Student: The target is a bacterial cytochrome c. Its site is a mostly helical surface that mixes hydrophobic, polar and charged side chains.

The target sequence is: MKKTLKKLALVSMITMLSSSIFASEMKKGVEELSPEVRVLLVKEMQGIEQGMKDVFSYIIAGNWPEVKKIAVKIKESYILKQNLTKEQAHELDVKLPKGFLELDGKFHNQAGMLSHAADMENTELANFYTYKMQESCISCHSTYAQSKFPLFSKTLAEDVHSH

The starting minibinder, 79 residues long, is: GALEEFKKMSPKDQLKLIRKLLKMSKKGKLSSAEQRDLGEFMMDFFMKYPDFLDRFFKSFLKDDDDEFDDILDDLEDEE

Predicted starting complex, target first:
Amino acid sequence: MKKTLKKLALVSMITMLSSSIFASEMKKGVEELSPEVRVLLVKEMQGIEQGMKDVFSYIIAGNWPEVKKIAVKIKESYILKQNLTKEQAHELDVKLPKGFLELDGKFHNQAGMLSHAADMENTELANFYTYKMQESCISCHSTYAQSKFPLFSKTLAEDVHSH
Amino acid sequence: GALEEFKKMSPKDQLKLIRKLLKMSKKGKLSSAEQRDLGEFMMDFFMKYPDFLDRFFKSFLKDDDDEFDDILDDLEDEE
């Protein structure tokens, strides 16, 4: 009886460990950052989210000065660039996947394009770049931040909603 | 499609086309499909040449042909 319970507990532990290793390998990204740098990243993402919501409303209202203001703020908020030490910037370069950094650069370039669309009061280009910015958010979150956004992962989403 | 043909052009010809299309867009002369093509061309170009972005748009808004010619000359030197 004791030997059988010991074998069952051991098998359960091995199974859980295998699942953790598989999940960890699929999530190379923001989880690799030190806590201090991760807190700065989260703060930046919250600011960008609010900016994206406000841009939607200002485009609809034709408030091009406010669209420009937010677009410039997003462009210049380039992930942690303004508030990082050299050591923290190096941490980002070595710990974040190259694809993450490329998507971040693309997103901030798109914000620059949106700021110029606002200067021209060009509704179709403003809508186009806002759409491309949202695509960049989704691509980065679904690829490199599934632990934060588990509904992009079939495995993690099933765990959240299994009842 | 249109983006693949754009990519085959020289950087100078790419930026000249962007400027022409942007002028047409300002006059309301582009279809919705052409506006999307313009957006794709600008995104592709300024991802490759990000240092020219603000300078180009400043020259465009001021309708400054001399500054645009200087931009084209500097762009050739990036090759």

How do we judge swaps in it?

Tutor: Every structure and outcome here is a computer prediction, with nothing measured. Each round is compared with the parent sequence, the best design so far. Residues we name from 75 upward belong to the target, and lower ones to the binder, which presents helices 2, 3 and 4.

Student: We begin with G39H+F57L. The backbone of G39, in helix 3, hydrogen-bonds to target Y129, while F57, in helix 4, rests against M113, H116 and M120. Is the pair expected to enhance or reduce affinity?

Tutor: It is expected to reduce it greatly, and no reliable bound structure emerges. Histidine may crowd the close approach that glycine allows, and leucine may cover less surface than the ring.

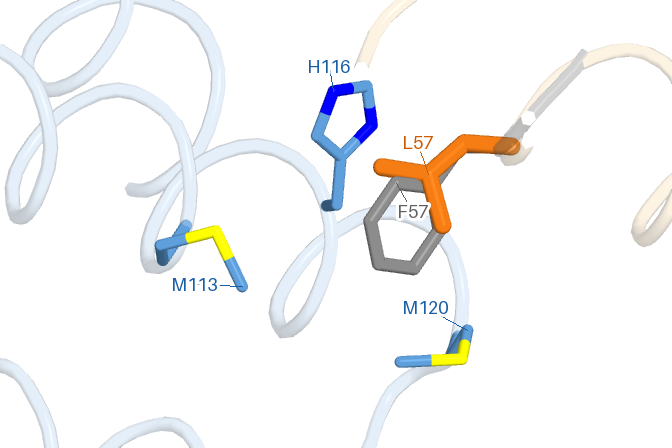
F57L is overlaid on the parent's pose near target M113, H116 and M120, with the old side chain gray, the new one orange and target residues blue. Only one of the repeated predictions is pictured each time, with dashes for its possible hydrogen bonds; only those that persist from model to model count as bonds in the text.

Student: S25, in helix 2, hydrogen-bonds to target N122, as G39 does to Y129. D54, in helix 4, forms a salt bridge with K75 and a hydrogen bond with H116. True or false: S25P+G39D+D54P strengthens predicted binding.

Tutor: False; predicted binding gets much weaker, and the binder's placement is uncertain. Prolines remove those side-chain bonds and may distort both helices.

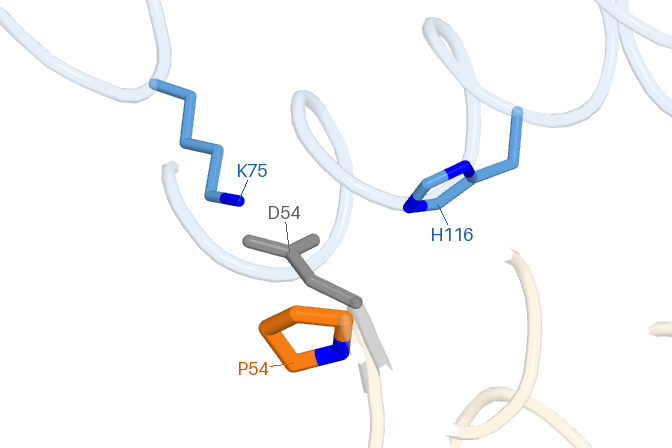
D54P is overlaid on the parent's pose beside target K75 and H116.

Student: L22, in helix 2, lies against target M120, while E40, in helix 3, touches F128 and pairs with K132. Is L22F+E40D predicted to improve on the parent sequence?

Tutor: No, a step backward, with no dependable view of the contacts. Aspartate keeps the charge but is one carbon shorter, so it may reach K132 poorly. Phenylalanine's bulk could also matter.

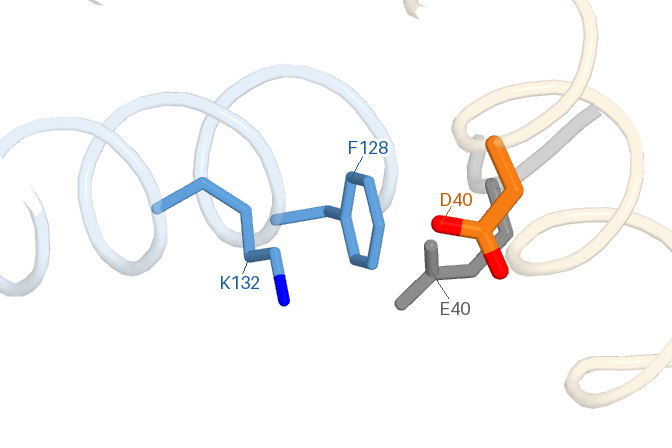
E40D appears with target F128 and K132.

Student: Take L22Q+S25G+M43F. L22 and S25 meet target M120 and N122, and M43, in helix 3, lies along Q110 and K132. Is the interaction likely to be reinforced?

Tutor: No, it is predicted to be badly undermined. The binder has no clear placement. Helix 2 gives up a hydrophobic side chain and a hydroxyl, and a rigid ring may fit poorly among the polar neighbors of 43.

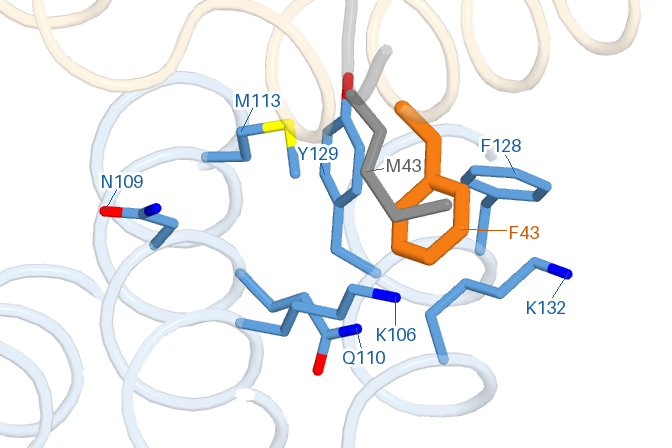
M43F is shown among target residues including Q110, Y129 and K132.

Student: How does L22Y+S25R+F60V compare with the parent sequence in predicted affinity? L22 contacts target M120, S25 bonds to N122, and F60, in helix 4, only grazes M120.

Tutor: It falls far short. The bound arrangement is unresolved, but two larger side chains may crowd the area around the N122 loop.

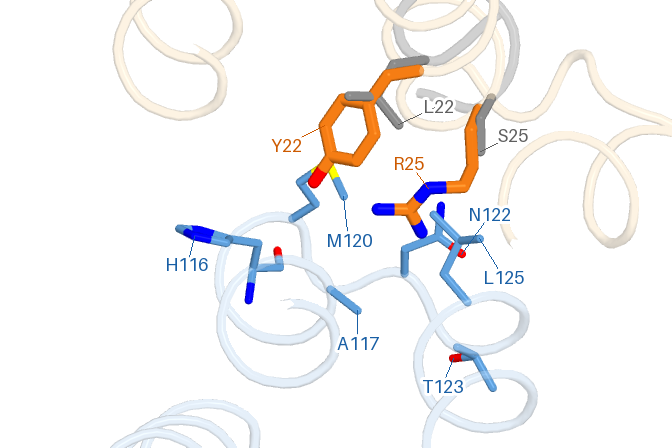
L22Y+S25R is overlaid on the parent's pose near target M120, N122 and L125.

Student: In helix 3, G39 and F46 make backbone hydrogen bonds to target Y129 and N109, respectively. F46 also touches M113, and M47 meets K106 and N109. Should G39M+F46D+M47D raise or lower affinity?

Tutor: It is expected to lower it. No trustworthy complex results, though putting a charge where a ring covers hydrophobic M113 is a plausible cost.

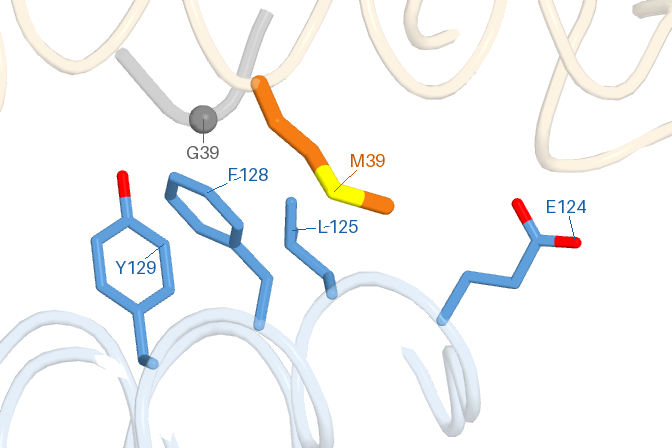
G39M appears with target E124, L125, F128 and Y129.

Student: D54V+F60M changes the partner of target K75 and H116, plus the light contact with M120. True or false: modelled binding strengthens.

Tutor: False; modelled binding weakens sharply, leaving the geometry in doubt. Valine can form neither of aspartate's side-chain bonds, which may explain the loss.

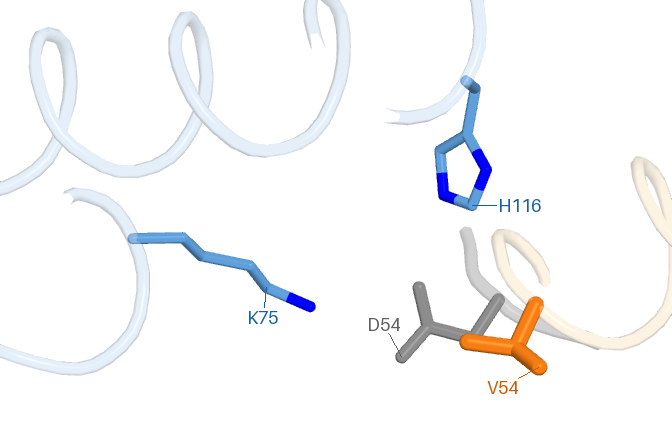
D54V is drawn beside target K75 and H116.

Student: In helix 3, S32 brushes target E124 and L38 skims L125 and Y129. In helix 4, D54 engages K75 and H116. Is S32N+L38M+D54P a predicted improvement?

Tutor: No, a large step backward, without a settled binding mode. Proline at 54 is again a suspect, although its effect is not isolated.

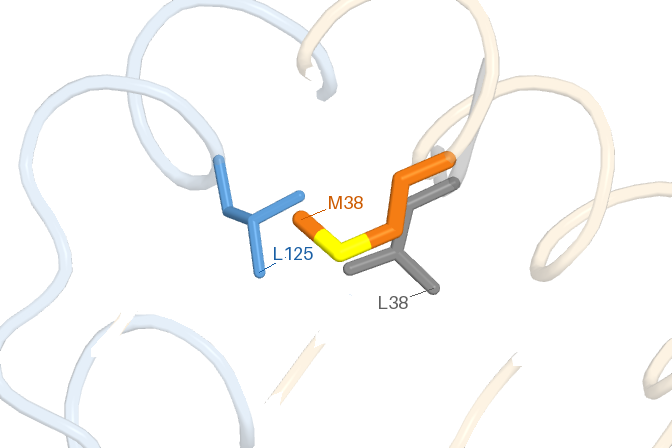
L38M is drawn beside target L125.

Student: G39 bonds to target Y129, E40 meets F128 and K132, and M42 nestles among M113, L125 and Y129. Is G39V+E40V+M42V likely to reinforce the interaction?

Tutor: No, it is predicted to undermine it severely, and the new contacts cannot be assigned. Valine branches close to the backbone and suits helices poorly, so three may unsettle helix 3 while also removing the salt bridge.

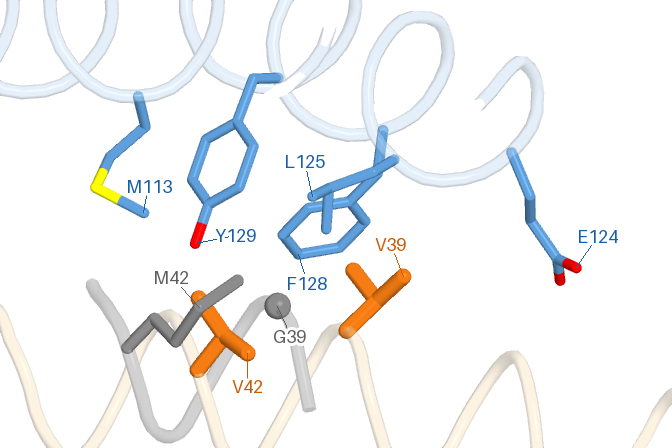
G39V+M42V appears with target M113, E124, L125, F128 and Y129.

Student: In helix 3, R36 leans on target F128, and M43 on Q110 and K132. How does R36L+M43Q compare with the parent sequence in computed affinity?

Tutor: It outperforms it and becomes the parent sequence. L36 still touches F128, and Q43 hydrogen-bonds to Q110, although F57 loses contact with M113. Leucine plausibly suits the aromatic ring and glutamine its polar neighbor, but neither earns the credit alone.

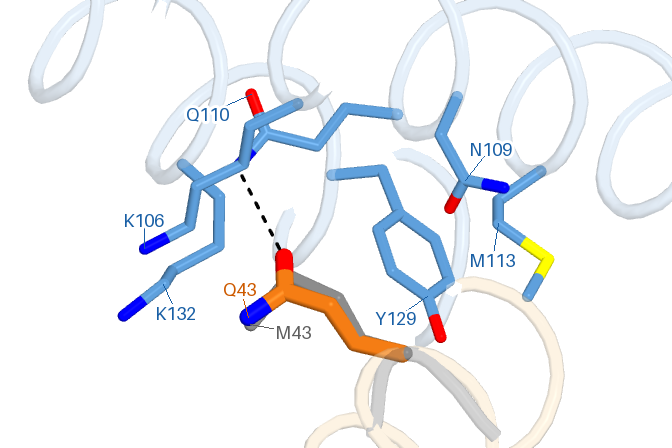
M43Q is shown among target residues including Q110, Y129 and K132.

Student: D54 still engages target K75 and H116, and F57 now covers H116 and M120. Is D54N+F57S expected to be affinity-enhancing or affinity-reducing?

Tutor: Expected to be reducing. Both new residues hydrogen-bond to H116, but the K75 salt bridge goes, as do contacts between 57 and M120 and between M42 and Y129. Hydrogen bonding apparently cannot repay the lost charge pairing and hydrophobic cover.

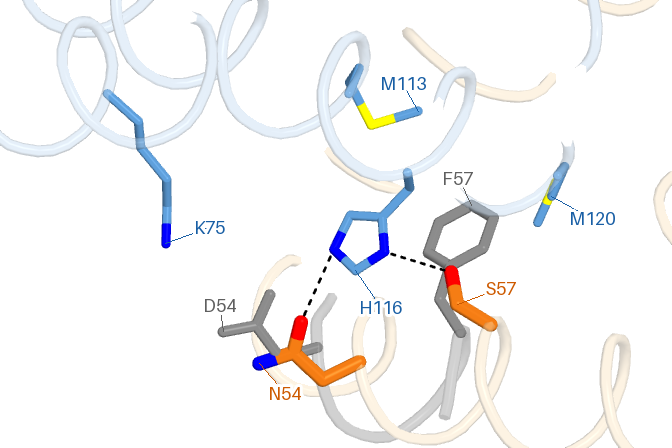
D54N+F57S appears with target K75, M113, H116 and M120.

Student: E40 meets target F128 and K132, while L53, in helix 4, sits against G112, M113 and H116. True or false: E40K+L53Y tightens predicted binding.

Tutor: False; predicted binding is far weaker, with no convincing bound arrangement. Lysine probably repels K132, and tyrosine may be too bulky beside G112.

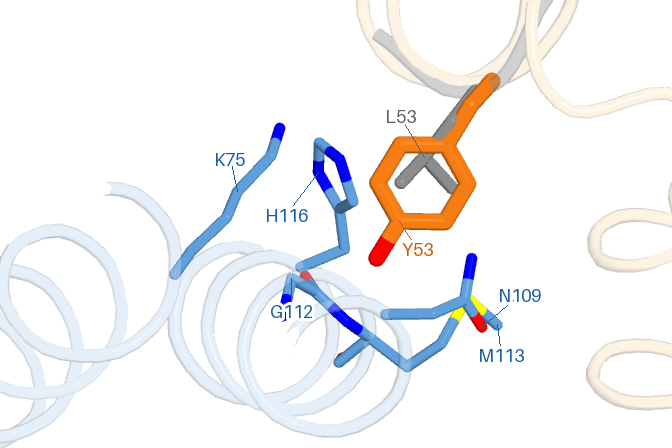
L53Y appears with target K75, N109, G112, M113 and H116.

Student: E40Q+L53F+F57R changes those same two residues, plus the ring on target H116 and M120. Is it predicted to beat the parent sequence?

Tutor: No, it is a major setback. Q40 loses the salt bridge and hardly reaches F128, F53 meets H116 and M120, and R57 meets D119 and M120. The hydrogen bonds from Q43 to Q110 and F46 to N109 vanish, as does M42's contact with Y129. This suggests the binder shifts, loosening helix 3.

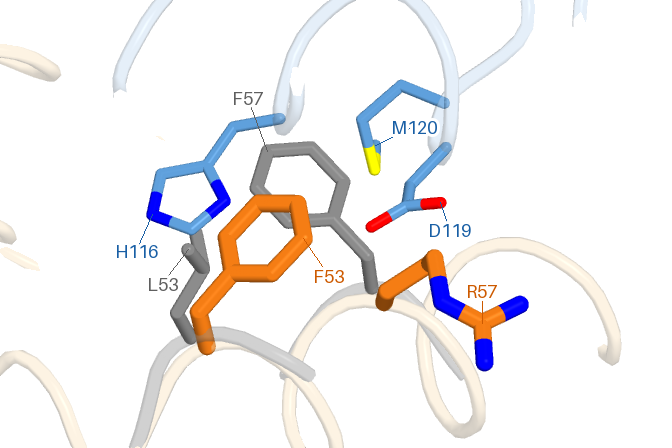
L53F+F57R is shown near target H116, D119 and M120, with the parent overlaid on the new pose.

Student: L22 rests on target M120, and D54 bonds to K75 and H116. Is L22F+D54Y likely to reinforce the interaction?

Tutor: No, it is expected to undermine it severely, with no reliable placement. Tyrosine cannot pair charges with K75, and both rings may crowd the interface.

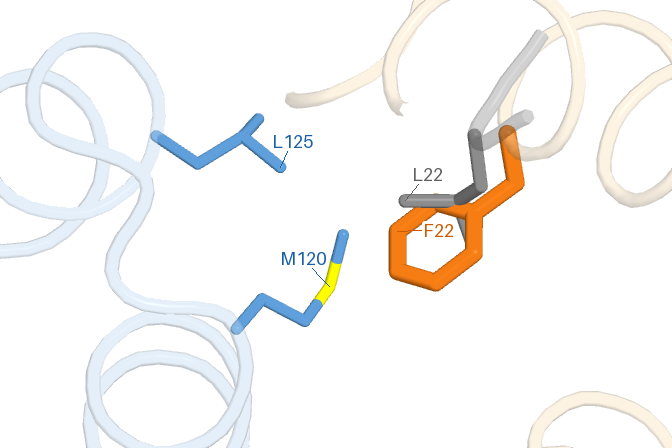
L22F appears with target M120 and L125.

Student: M47 touches target K106 and N109. In helix 4, L53 lies against G112, M113 and H116, and L61 against D119 and M120. How does M47Q+L53M+L61K compare with the parent sequence in predicted affinity?

Tutor: It far outperforms it, and all three swaps join the parent sequence. Q47 keeps the same partners, M53 adds N109, and K61 only brushes D119. Elsewhere, Q43 gains a backbone hydrogen bond to Y129, and F57 regains M113. Flexible methionine may follow this surface better than leucine or a ring, and glutamine may suit its polar neighbors, but the contributions cannot be separated.

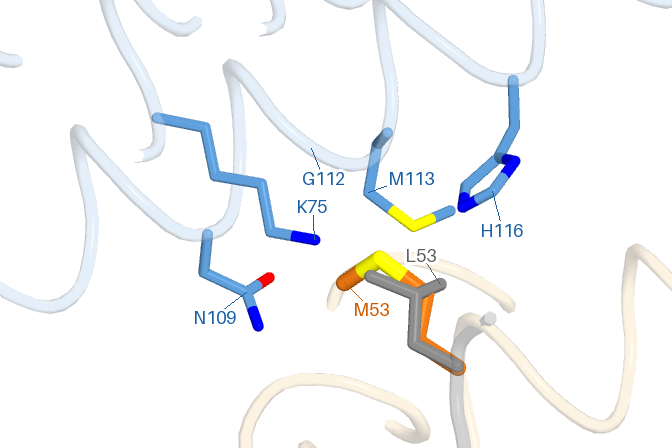
L53M appears with target K75, N109, G112, M113 and H116.

Student: F46 meets target N109 and M113, and F57 covers M113, H116 and M120. Is F46G+F57Y expected to enhance or reduce affinity?

Tutor: It is expected to reduce it greatly, leaving the complex ill-defined. Glycine removes the ring on M113 and may loosen helix 3, while tyrosine's hydroxyl may be awkward to bury.

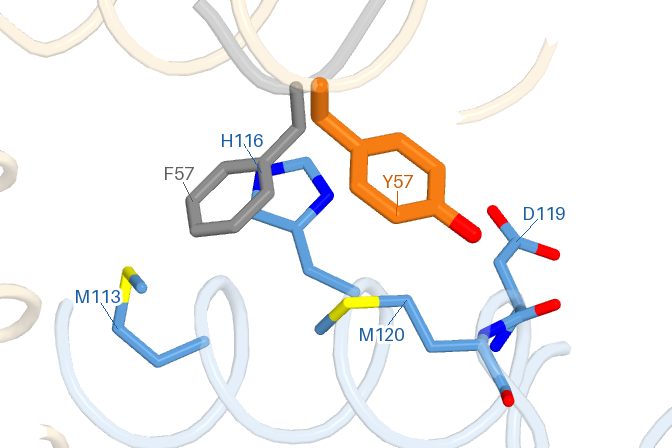
F57Y appears with target M113, H116, D119 and M120.

Student: Which design is best overall?

Tutor: The one carrying R36L+M43Q+M47Q+L53M+L61K, predicted to bind far better than the start, with a confidently modelled interface.

Its sequence is: GALEEFKKMSPKDQLKLIRKLLKMSKKGKLSSAEQLDLGEFMQDFFQKYPDFMDRFFKSFKKDDDDEFDDILDDLEDEE

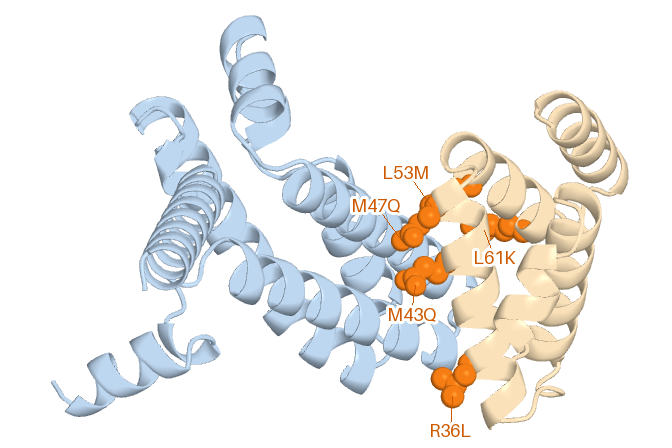
The whole final complex shows the target in pale blue and the binder in pale orange, with side chains that differ from the start as orange spheres.

Student: What does this target want from a binder?

Tutor: The predictions favor hydrophobic cover over target M113, M120, L125 and F128, supplied by binder L22, L36, L38, M42, F46, M53, F57 and F60. Around it, they favor acidic E40 and D54 facing target K132 and K75, small polar S25 at N122, and neutral glutamines at 43 and 47 near Q110, N109 and K106. Glycine seems to suit the close approach of 39 to Y129.

Since the swaps come in groups, each preference is an inference. The predictions argue against losing either salt bridge, enlarging 39, replacing the phenylalanines at 46 and 57, adding rings at 22, 43 or 53, and putting proline in the contact helices.